# Editing a nanobody against the heme exporter subunit CcmA

Target, the heme ABC exporter ATP-binding protein CcmA from Alphaproteobacteria: MTDGTKPSAPAVEARDISLRRGGRTIVAGVTFAVNPGDLYLLHGPNGSGKTTLLRALAGFSRPACGSLKRAVGRTILLGYADAVKAAFTAKENIDFWGALYGAAPATVERAISQLRIFPFLNQRTGTLSSGQRRRLALCRVVISRRPIWLLDEPTAGMDAASVATAVDLIAGHCRSGGSAVVATHEALPFAGARTITLADAA

Starting nanobody (VHH): QVQLQESGGGLVQAGGSLRLSCAASGYTGSFAFWGWYRQAPGKEREFVAAILLASIIMYADSVKGRFTISRDNAKNTVYLQMNSLKPEDTAVYYCAADIREDFDSEYWGQGTQVTVSS

This is the structural model for those sequences.
């Protein structure tokens, strides 16, 4: 079998893209490809367009210039908002995502274990700390079974142990052949990550 | 604006049945979540049953096998058929819906009382 020599298509390919928000160009001239196994750190000051870029990669907007190629249905976006139903318990949110994404019970149980949800599993989501809600929001990412993770500040509000857990989770996803683009202000210890830096333009 | 209107509550003897209805107006598209919660006096609101993405059905463990949720698209209405009712099922039942799976807006009905007597 010679298929080991065939290159995999990029999960996402951006070529000289420009992105606008509110009539202004926020991101200009960005080129990169996300391949299976890739982990990108997206750096830049606040307002440099990190969130705008992630949303374009997720398919919520089209670039003003350049080309963006991506496969439909292969991405999951964890934006600034946690995307949790506040009236649900943590368990109810997780059960909802399990049903929505067709995840096997074992996948759901692993997400609960990995992200240490059990201590607050039966607590109403509206009463959780910001770090607990962020861990719960990461369960959705795992349960989605999507290969391309687009994560906007995924460790916000977490203690050091939880940050380490999230870093291991994301790195493990990429080692298994998935990919991730992570926007963060924190110096996260990702070995072998590639970097995209925004707002360095003249 | 989505509005949800419940009906069908009342007083029923233990072992009896009731059918609750929730009619939606102001929106005719798909809901990511459309279903029922209940709240007994002095207790927290709890999930009962829902239809997800118009086709996937989810029940709380306490009602499985006794309650059935269904939908009539022509009437833009979901139903909760409640059989083998127990005094523990006594509560205000609320219809709830979310259009999108990110839960950026929740819509709630006013609630309908269900009372199950011994």
């Amino acid at each position: 079998m010679t298929d080991g020599t065939k290159p995999s298509a990029p999960a996402v390919e951006a070529r000289d893209i420009s992105l606008r928000r509110g009539g202004r160009t926020i991101v200009a001239g960005v080129t990169f490809a996300v391949n299976p196994g890739d982990l990108y750190l997206l750096h830049g000051p606040n307002g440099s367009g990190k969130t705008t870029l992630l949303r374009a990669l997720a398919g919520f907007s089209r670039p003003a210039c350049g080309s963006l190629k991506r496969a439909v249905g292969r991405t999951i976006l964890l934006g600034y908002a946690d995307a949790v139903k506040a009236a649900f318990t943590a368990k109810e949110n997780i059960d909802f995502w399990g049903a929505l994404y067709g995840a096997a019970p074992a996948t759901v149980e692993r997400a609960i274990s990995q992200l240490r949800i059990f201590p607050f599993l039966n607590q109403r989501t509206g009463t959780l700390s910001s770090g607990q809600r962020r861990r719960l929001a990461l369960c959705r990412v795992v349960i989605s079974r999507r290969p391309i993770w687009l994560l906007d500040e995924p460790t916000a509000g977490m203690d050091a142990a939880s940050v380490a857990t999230a870093v291991d989770l994301i790195a493990g996803h990429c080692r298994s052949g998935g990919s991730a683009v992570v926007a963060t202000h924190e110096a996260l210890p990702f070995a072998g990550a590639r970097t995209i830096t925004l707002a360095d333009a003249a | 604006q989505v509005q949800l209107q419940e009906s069908g509550g009342g007083l029923v003897q233990a072992g009896g049945s009731l059918r609750l209805s929730c009619a939606a107006s102001g929106y005719t598209g798909s809901f990511a979540f459309w279903g029922w919660y209940r709240q007994a006096p002095g207790k927290e609101r709890e999930f009962v049953a829902a239809i997800l993405l118009a086709s996937i059905i989810m029940y709380a463990d306490s009602v499985k096998g006794r309650f059935t949720i269904s939908r009539d698209n022509a009437k833009n209405t979901v139903y909760l058929q409640m059989n083998s009712l127990k005094p523990e099922d006594t509560a205000v039942y609320y219809c709830a819906a979310d259009i999108r799976e990110d839960f950026d807006s929740e819509y709630w009905g006013q609630g309908t009382q269900v009372t199950v007597s011994s």

The starting nanobody covered a helical patch of CcmA, including E92, F96, A99, L100 and Y101, and a loop carrying K85 and F88. Its CDR2 lay against the largely hydrophobic helical patch, while D98 and E106 in its CDR3 formed salt bridges with target K85. Residues are numbered sequentially along each chain, not by an antibody scheme.

All interfaces here were computer models, and every effect on binding was predicted from them rather than measured. Each mutant was built on and compared with the template, the best design up to that point.

## I to W at position 56

Changing I to W at position 56, in CDR2, left predicted binding about the same. The isoleucine had rested against target A99, and the tryptophan kept that contact while also reaching target D95. The larger side chain brought no evident advantage, and the starting design remained the template.

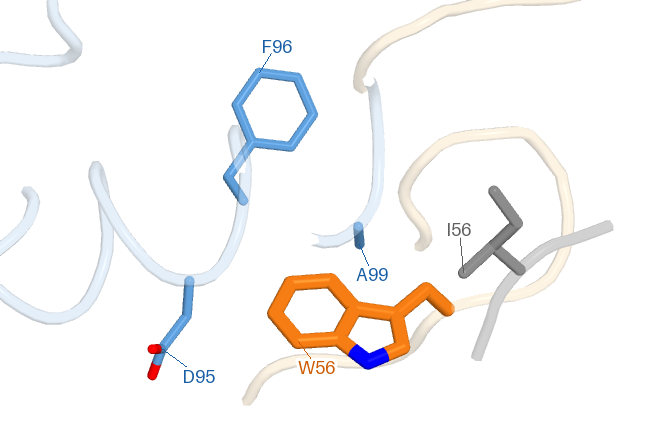
I to W at position 56, with the old side chain in gray, the new one in orange and target D95, F96 and A99 in blue. Only one of the repeated predictions is pictured each time, with dashes for its possible hydrogen bonds; the text counts only contacts that most of the models share.

## L to F at position 52, F to I at 103, E to D at 106

The mutant combining L to F at position 52, F to I at position 103 and E to D at position 106 scored below the template and was dropped. Binder L52 had touched target F96, binder F103 had lain against target V84, K85 and F96, and binder E106 had paired with that same lysine. The mutant could not be placed reliably on CcmA, so no new contacts pointed to the edit responsible.

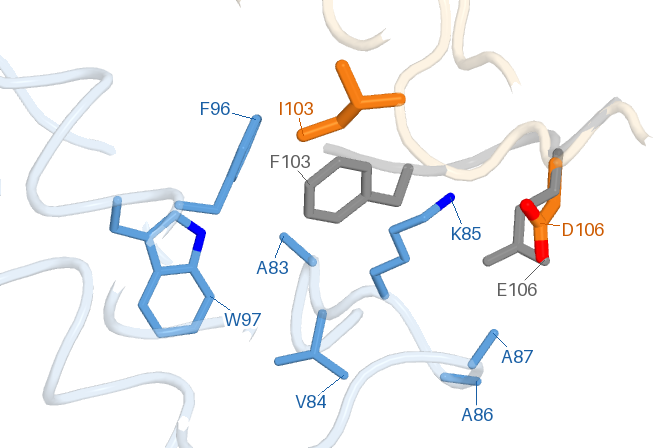
F to I at position 103 and E to D at position 106, laid onto the template's pose near target V84, K85 and F96.

## I to R at position 56, D to Q at 102

With I to R at position 56 and D to Q at position 102, the prediction came out about level. The arginine stayed against target A99 and hydrogen-bonded to the backbone of target A99 and L100. In CDR3, D102 had only grazed target A83 and V84, whereas the glutamine settled against target F60. Framework E44 also met target R124. These added contacts yielded no net gain, and neither edit was kept.

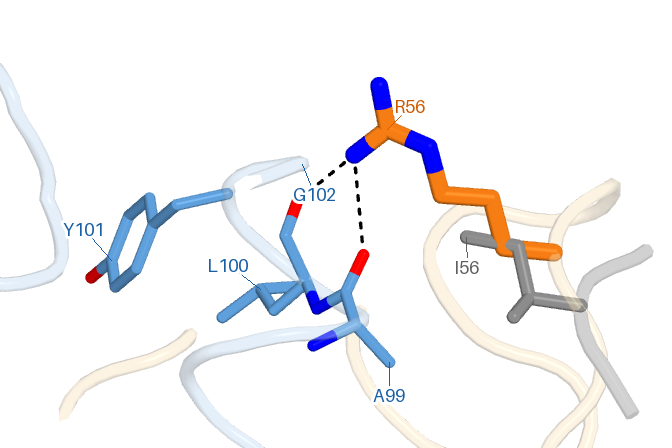
I to R at position 56, beside target A99, L100 and Y101.

## L to A at position 52, M to W at 58, F to E at 103

L to A at position 52, M to W at position 58 and F to E at position 103 were together expected to make little difference. In CDR2, the alanine still touched target F96, and the tryptophan added target A99 to the methionine's contacts with D95 and F96. Binder residue 103 traded its packing on target V84, K85 and F96 for a salt bridge with target R55. Binder E44 reached target R124, but binder E106 lost its bridge to target K85. Gains and losses may have cancelled, and the template stood.

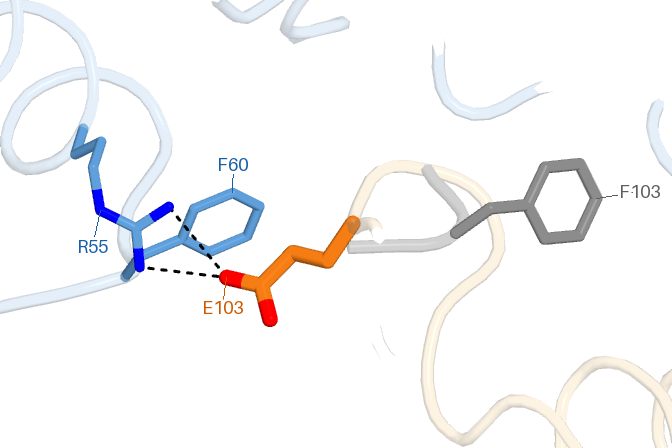
F to E at position 103 near target R55 and F60, with the template laid onto the new pose.

## L to Q at position 53, F to W at 103

Pairing L to Q at position 53 with F to W at position 103 gave a mutant that scored on a par with the template. The CDR2 glutamine leaned on target L100 as the leucine had. The tryptophan retained the phenylalanine's partners and added target A83, and binder E44 again met target R124. A bigger ring at 103 seemed to offer little in this pairing, and the edits were set aside.

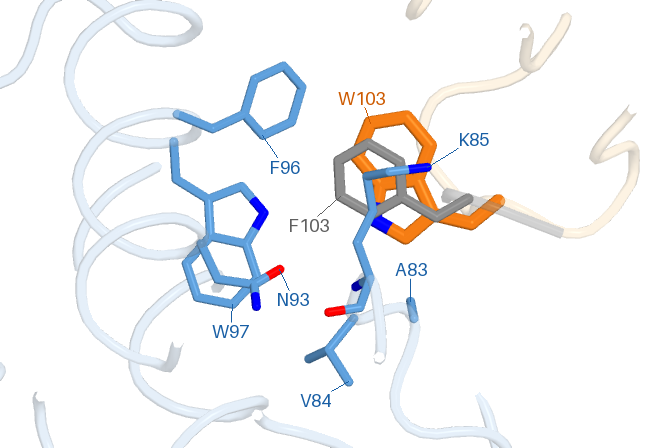
F to W at position 103, among target A83, V84, K85 and F96.

## E to R at position 106

The single edit E to R at position 106 was predicted to diminish binding and was not kept. The CDR3 glutamate had formed a salt bridge with target K85, and with arginine there, no dependable pose emerged. Placing a long, positively charged side chain beside a lysine plausibly caused repulsion, which is a harsher change than merely removing a salt bridge.

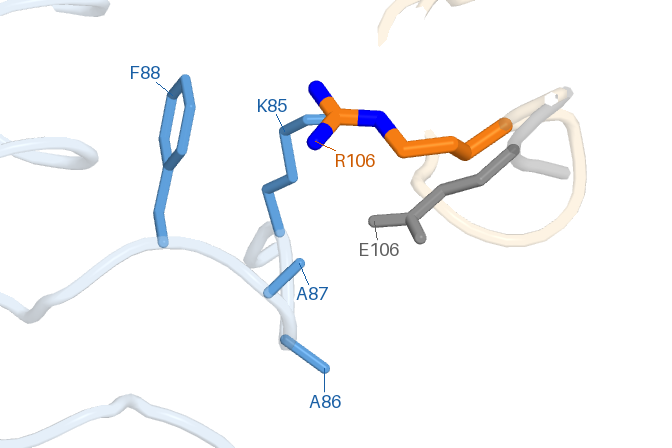
E to R at position 106, laid onto the template's pose near target K85, A87 and F88.

## D to G at position 98, D to N at 102

The mutant carrying D to G at position 98 and D to N at position 102 came out behind in the prediction and was discarded. Binder D98 had been paired with target K85, while binder D102 had hardly reached target A83 and V84. The new binding mode was uncertain. Loss of the D98 salt bridge was a reasonable suspect, although glycine could also have loosened CDR3, and neither edit was tested alone.

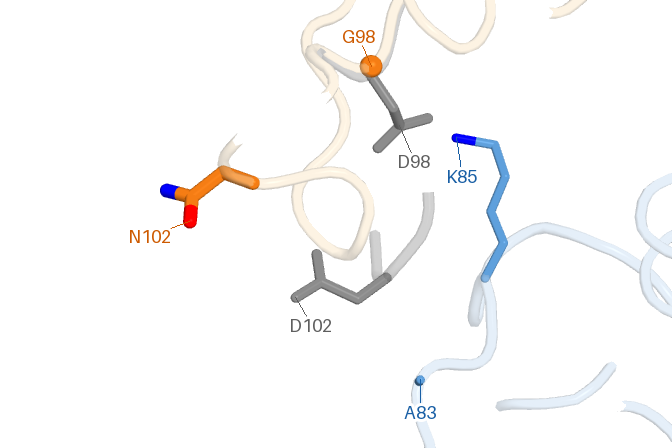
D to N at position 102 and D to G at position 98, laid onto the template's pose near target A83 and K85.

## D to E at position 102, F to I at 103

With D to E at position 102 and F to I at position 103, the nanobody was predicted to bind far better. Where the aspartate had made only glancing contact, the longer glutamate lay against target F60, I76 and L77 and hydrogen-bonded to the L77 backbone. Residue 103 left target V84, K85 and F96 and joined it on F60. Binder E101 gained contact with target F96, as did binder E44 with target R124.

The extra methylene may have let the acid reach the target's strand while the compact isoleucine fitted alongside. Neither edit could be credited alone, and the same isoleucine had appeared in an earlier mutant that fell behind. This mutant became the template.

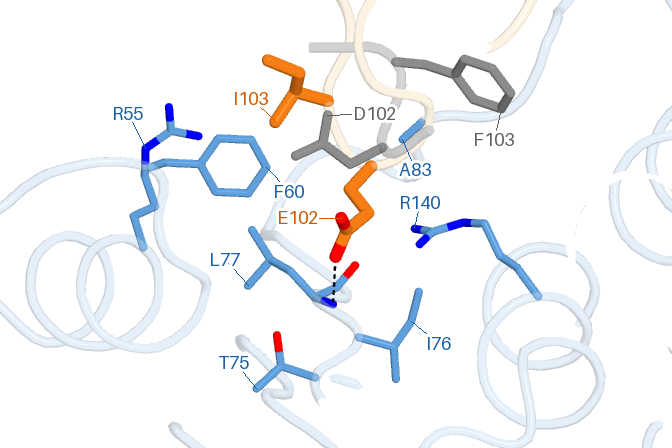
F to I at position 103 and D to E at position 102 near target F60, I76 and L77, with the previous template laid onto the new pose.

## L to M at position 53, R to K at 100, D to Q at 104

The combination of L to M at position 53, R to K at position 100 and D to Q at position 104 scored far below the template and was rejected. Methionine preserved the contact with target L100. Binder R100 had lain against target F60, but the lysine found no lasting partner. The glutamine touched target A83 without the backbone hydrogen bond that the aspartate had made.

Binder E101 gained contacts with target W97 and R140, yet binder E102 lost its packing on target L77, and framework E46 its salt bridge with target R124. A poorer fit around target F60 and L77 may have outweighed the gains.

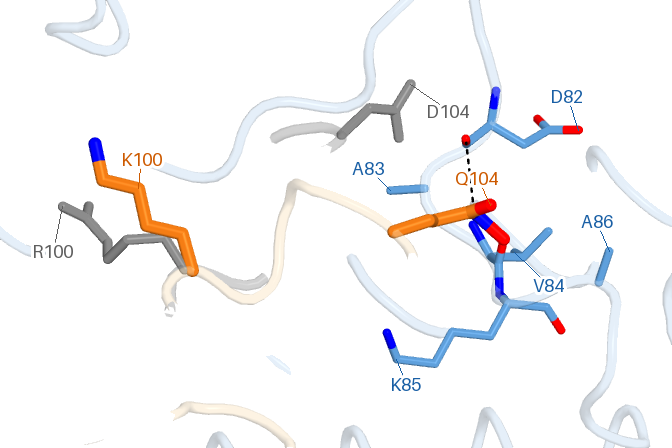
D to Q at position 104 and R to K at position 100, with target A83, V84 and K85 and the template laid onto the new pose.

## L to F at position 53, E to W at 101, E to Y at 106

L to F at position 53, E to W at position 101 and E to Y at position 106 were jointly expected to hurt binding greatly. The pose shifted, and binder residue 53 moved from target L100 to F96. Binder E101 had touched target F96, L100 and Y101 and hydrogen-bonded to the tyrosine, whereas the tryptophan sat against target K85, F88 and F96. Binder Y106 touched target K85 and A87 but could not form a salt bridge.

CDR2 picked up other contacts, while binder F33, Y37 and E44 lost theirs with target F96, F88 and R124, respectively. Aromatic bulk apparently made a poor substitute for the polar pairings, and the template was retained.

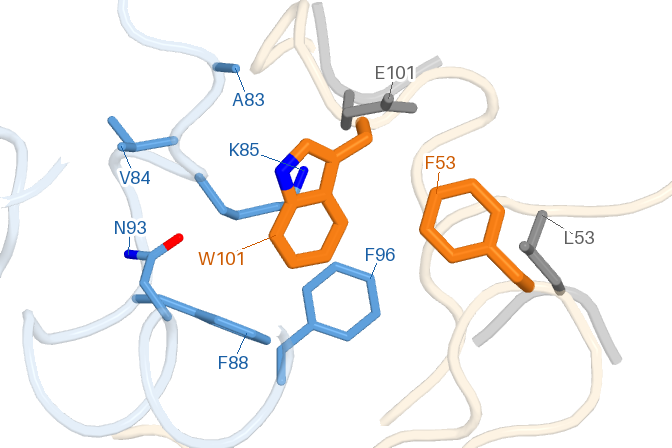
E to W at position 101 and L to F at position 53 near target K85, F88 and F96, with the template laid onto the new pose.

## D to S at position 98, E to D at 101, I to L at 103

Changing D to S at position 98, E to D at position 101 and I to L at position 103 put the mutant far behind in the prediction. The edits removed a charge paired with target K85, shortened the acid that reached target Y101 and reshaped a side chain on target F60. Without a trustworthy pose the cause stayed open, though this was the second mutant lacking binder D98 to fare poorly. Nothing was carried forward.

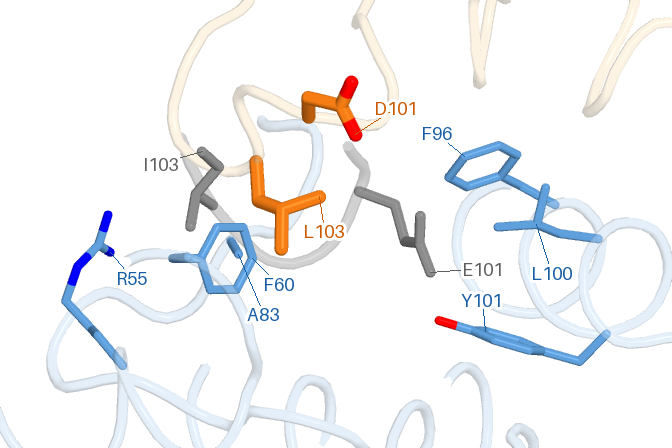
E to D at position 101 and I to L at position 103, laid onto the template's pose near target F60, F96, L100 and Y101.

## M to K at position 58, S to T at 105, E to Q at 106

Together, M to K at position 58, S to T at position 105 and E to Q at position 106 were predicted to boost binding. The methionine had rested on target D95 and F96. In a shifted pose, the lysine lay along target F88 and formed a salt bridge with target E92, a setting suited to its hydrocarbon stem and charged tip. The threonine hydrogen-bonded to target R55, where the serine had lacked a stable partner. The glutamine only brushed target K85, so the salt bridge from 106 was dispensable here.

Binder A32, F47 and L52 gained contacts with target F96, A87 and F88, respectively, while binder F33 and Y37 lost some of theirs. All three edits entered the template, with their separate contributions unresolved.

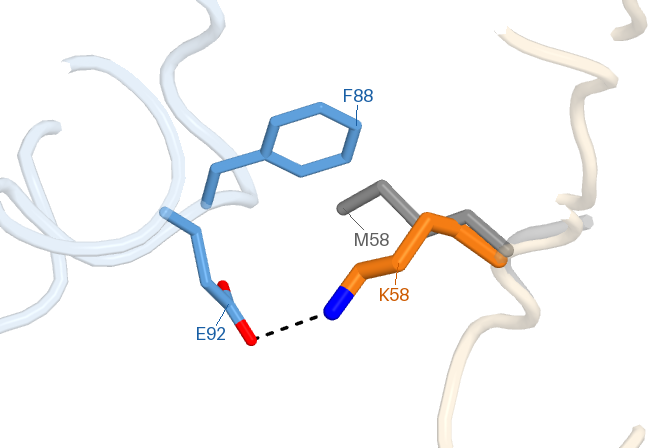
M to K at position 58 beside target F88 and E92, with the previous template laid onto the new pose.

## R to A at position 100, I to L at 103

The mutant with R to A at position 100 and I to L at position 103 was predicted to bind about as well as the template. By now the arginine rested on target L100, which the alanine scarcely reached. The isoleucine had touched target A83, L100 and R140, and the leucine kept only L100. The lost contacts seemed to matter little in this pose, and the template stayed unchanged.

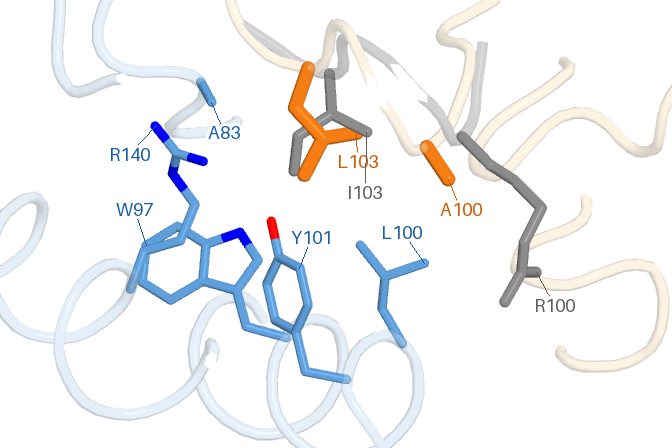
I to L at position 103 and R to A at position 100, near target A83, L100 and R140.

## E to A at position 101, T to D at 105

E to A at position 101 with T to D at position 105 was predicted to diminish binding sharply. Binder E101 had only skimmed target F60, and the alanine lay on target F96 in an altered pose. The aspartate lost the threonine's hydrogen bond to target R55 and made no consistent contact, despite its complementary charge. Binder A32, F47 and L52 gave up their recently gained contacts, while binder F33, Y37 and E102 made others. The loss at target R55 may have unsettled the pose, but the edit at 101 could not be excluded. Both were dropped.

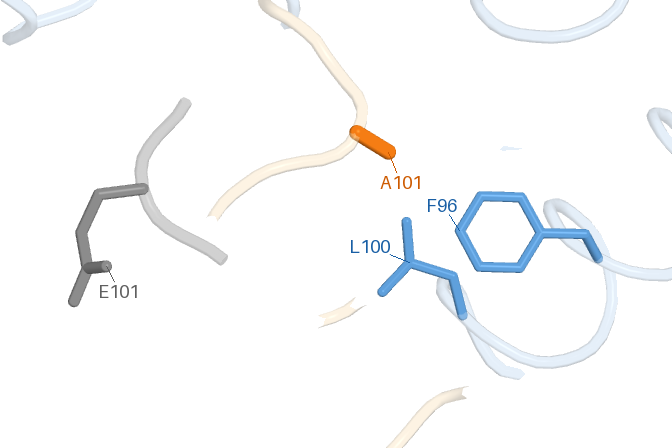
E to A at position 101 near target F96 and L100, with the template laid onto the new pose.

## D to E at position 104

On its own, D to E at position 104 scored above the template. The aspartate had hovered at the edge of contact with target F60, L77, G79, A81, A83 and R140. The glutamate lay against R140 and formed a salt bridge with it. Since the charge was unchanged, added reach was the likely explanation. The edit was kept.

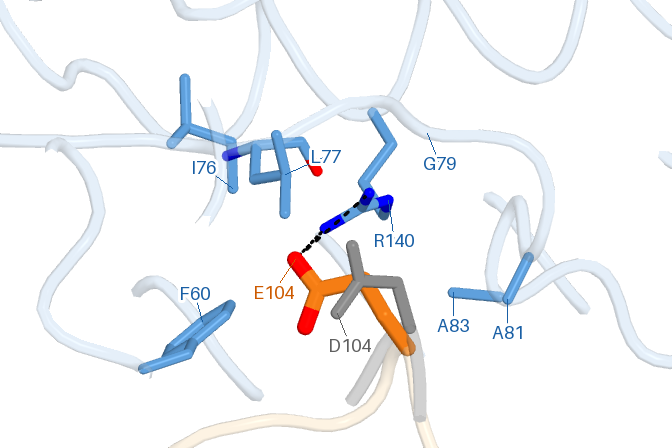
D to E at position 104, among target F60, L77, A83 and R140.

## The resulting design and what CcmA favors

That mutant was the best design overall and was predicted to bind far better than the start, with a confidently modelled interface. It carried M to K at position 58, D to E at 102, F to I at 103, D to E at 104, S to T at 105 and E to Q at 106.

Final nanobody: QVQLQESGGGLVQAGGSLRLSCAASGYTGSFAFWGWYRQAPGKEREFVAAILLASIIKYADSVKGRFTISRDNAKNTVYLQMNSLKPEDTAVYYCAADIREEIETQYWGQGTQVTVSS

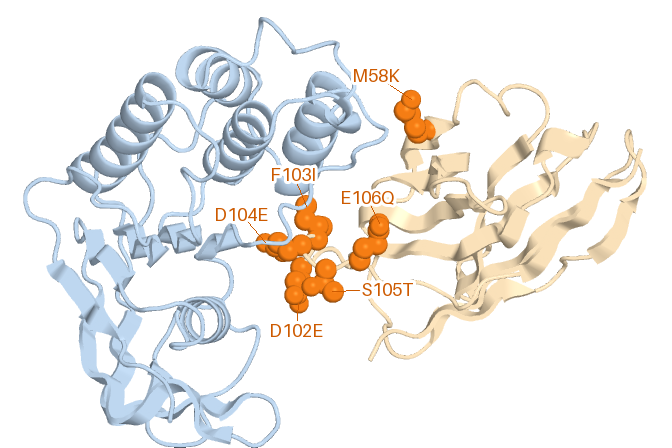
The whole final complex, with the target in pale blue, the binder in pale orange and the side chains that differ from the start as orange spheres.

The predictions favored hydrophobic packing supported by well-placed charges. Binder A32, F47, L52 and L53 covered the target's A87, F88, F96, A99 and L100, and an aliphatic residue at binder 103, isoleucine or leucine, also met L100. Salt bridges joined binder K58 to target E92 and binder D98, E102 and E104 to target K85, R55 and R140, respectively. Glutamate at 104 had the clearest support, since it was tested alone. Lysine at 58, glutamate at 102 and threonine at 105 were favored only in combination with other edits.

The predictions argued against arginine at binder 106, near target K85, although neutral glutamine was tolerated. Every mutant that replaced binder D98 or E101 fell behind, always alongside other edits, so keeping both acids is the cautious choice. No mutant that introduced a larger aromatic side chain came out ahead. On this surface, the models favored charged side chains long enough to reach their partners over added bulk.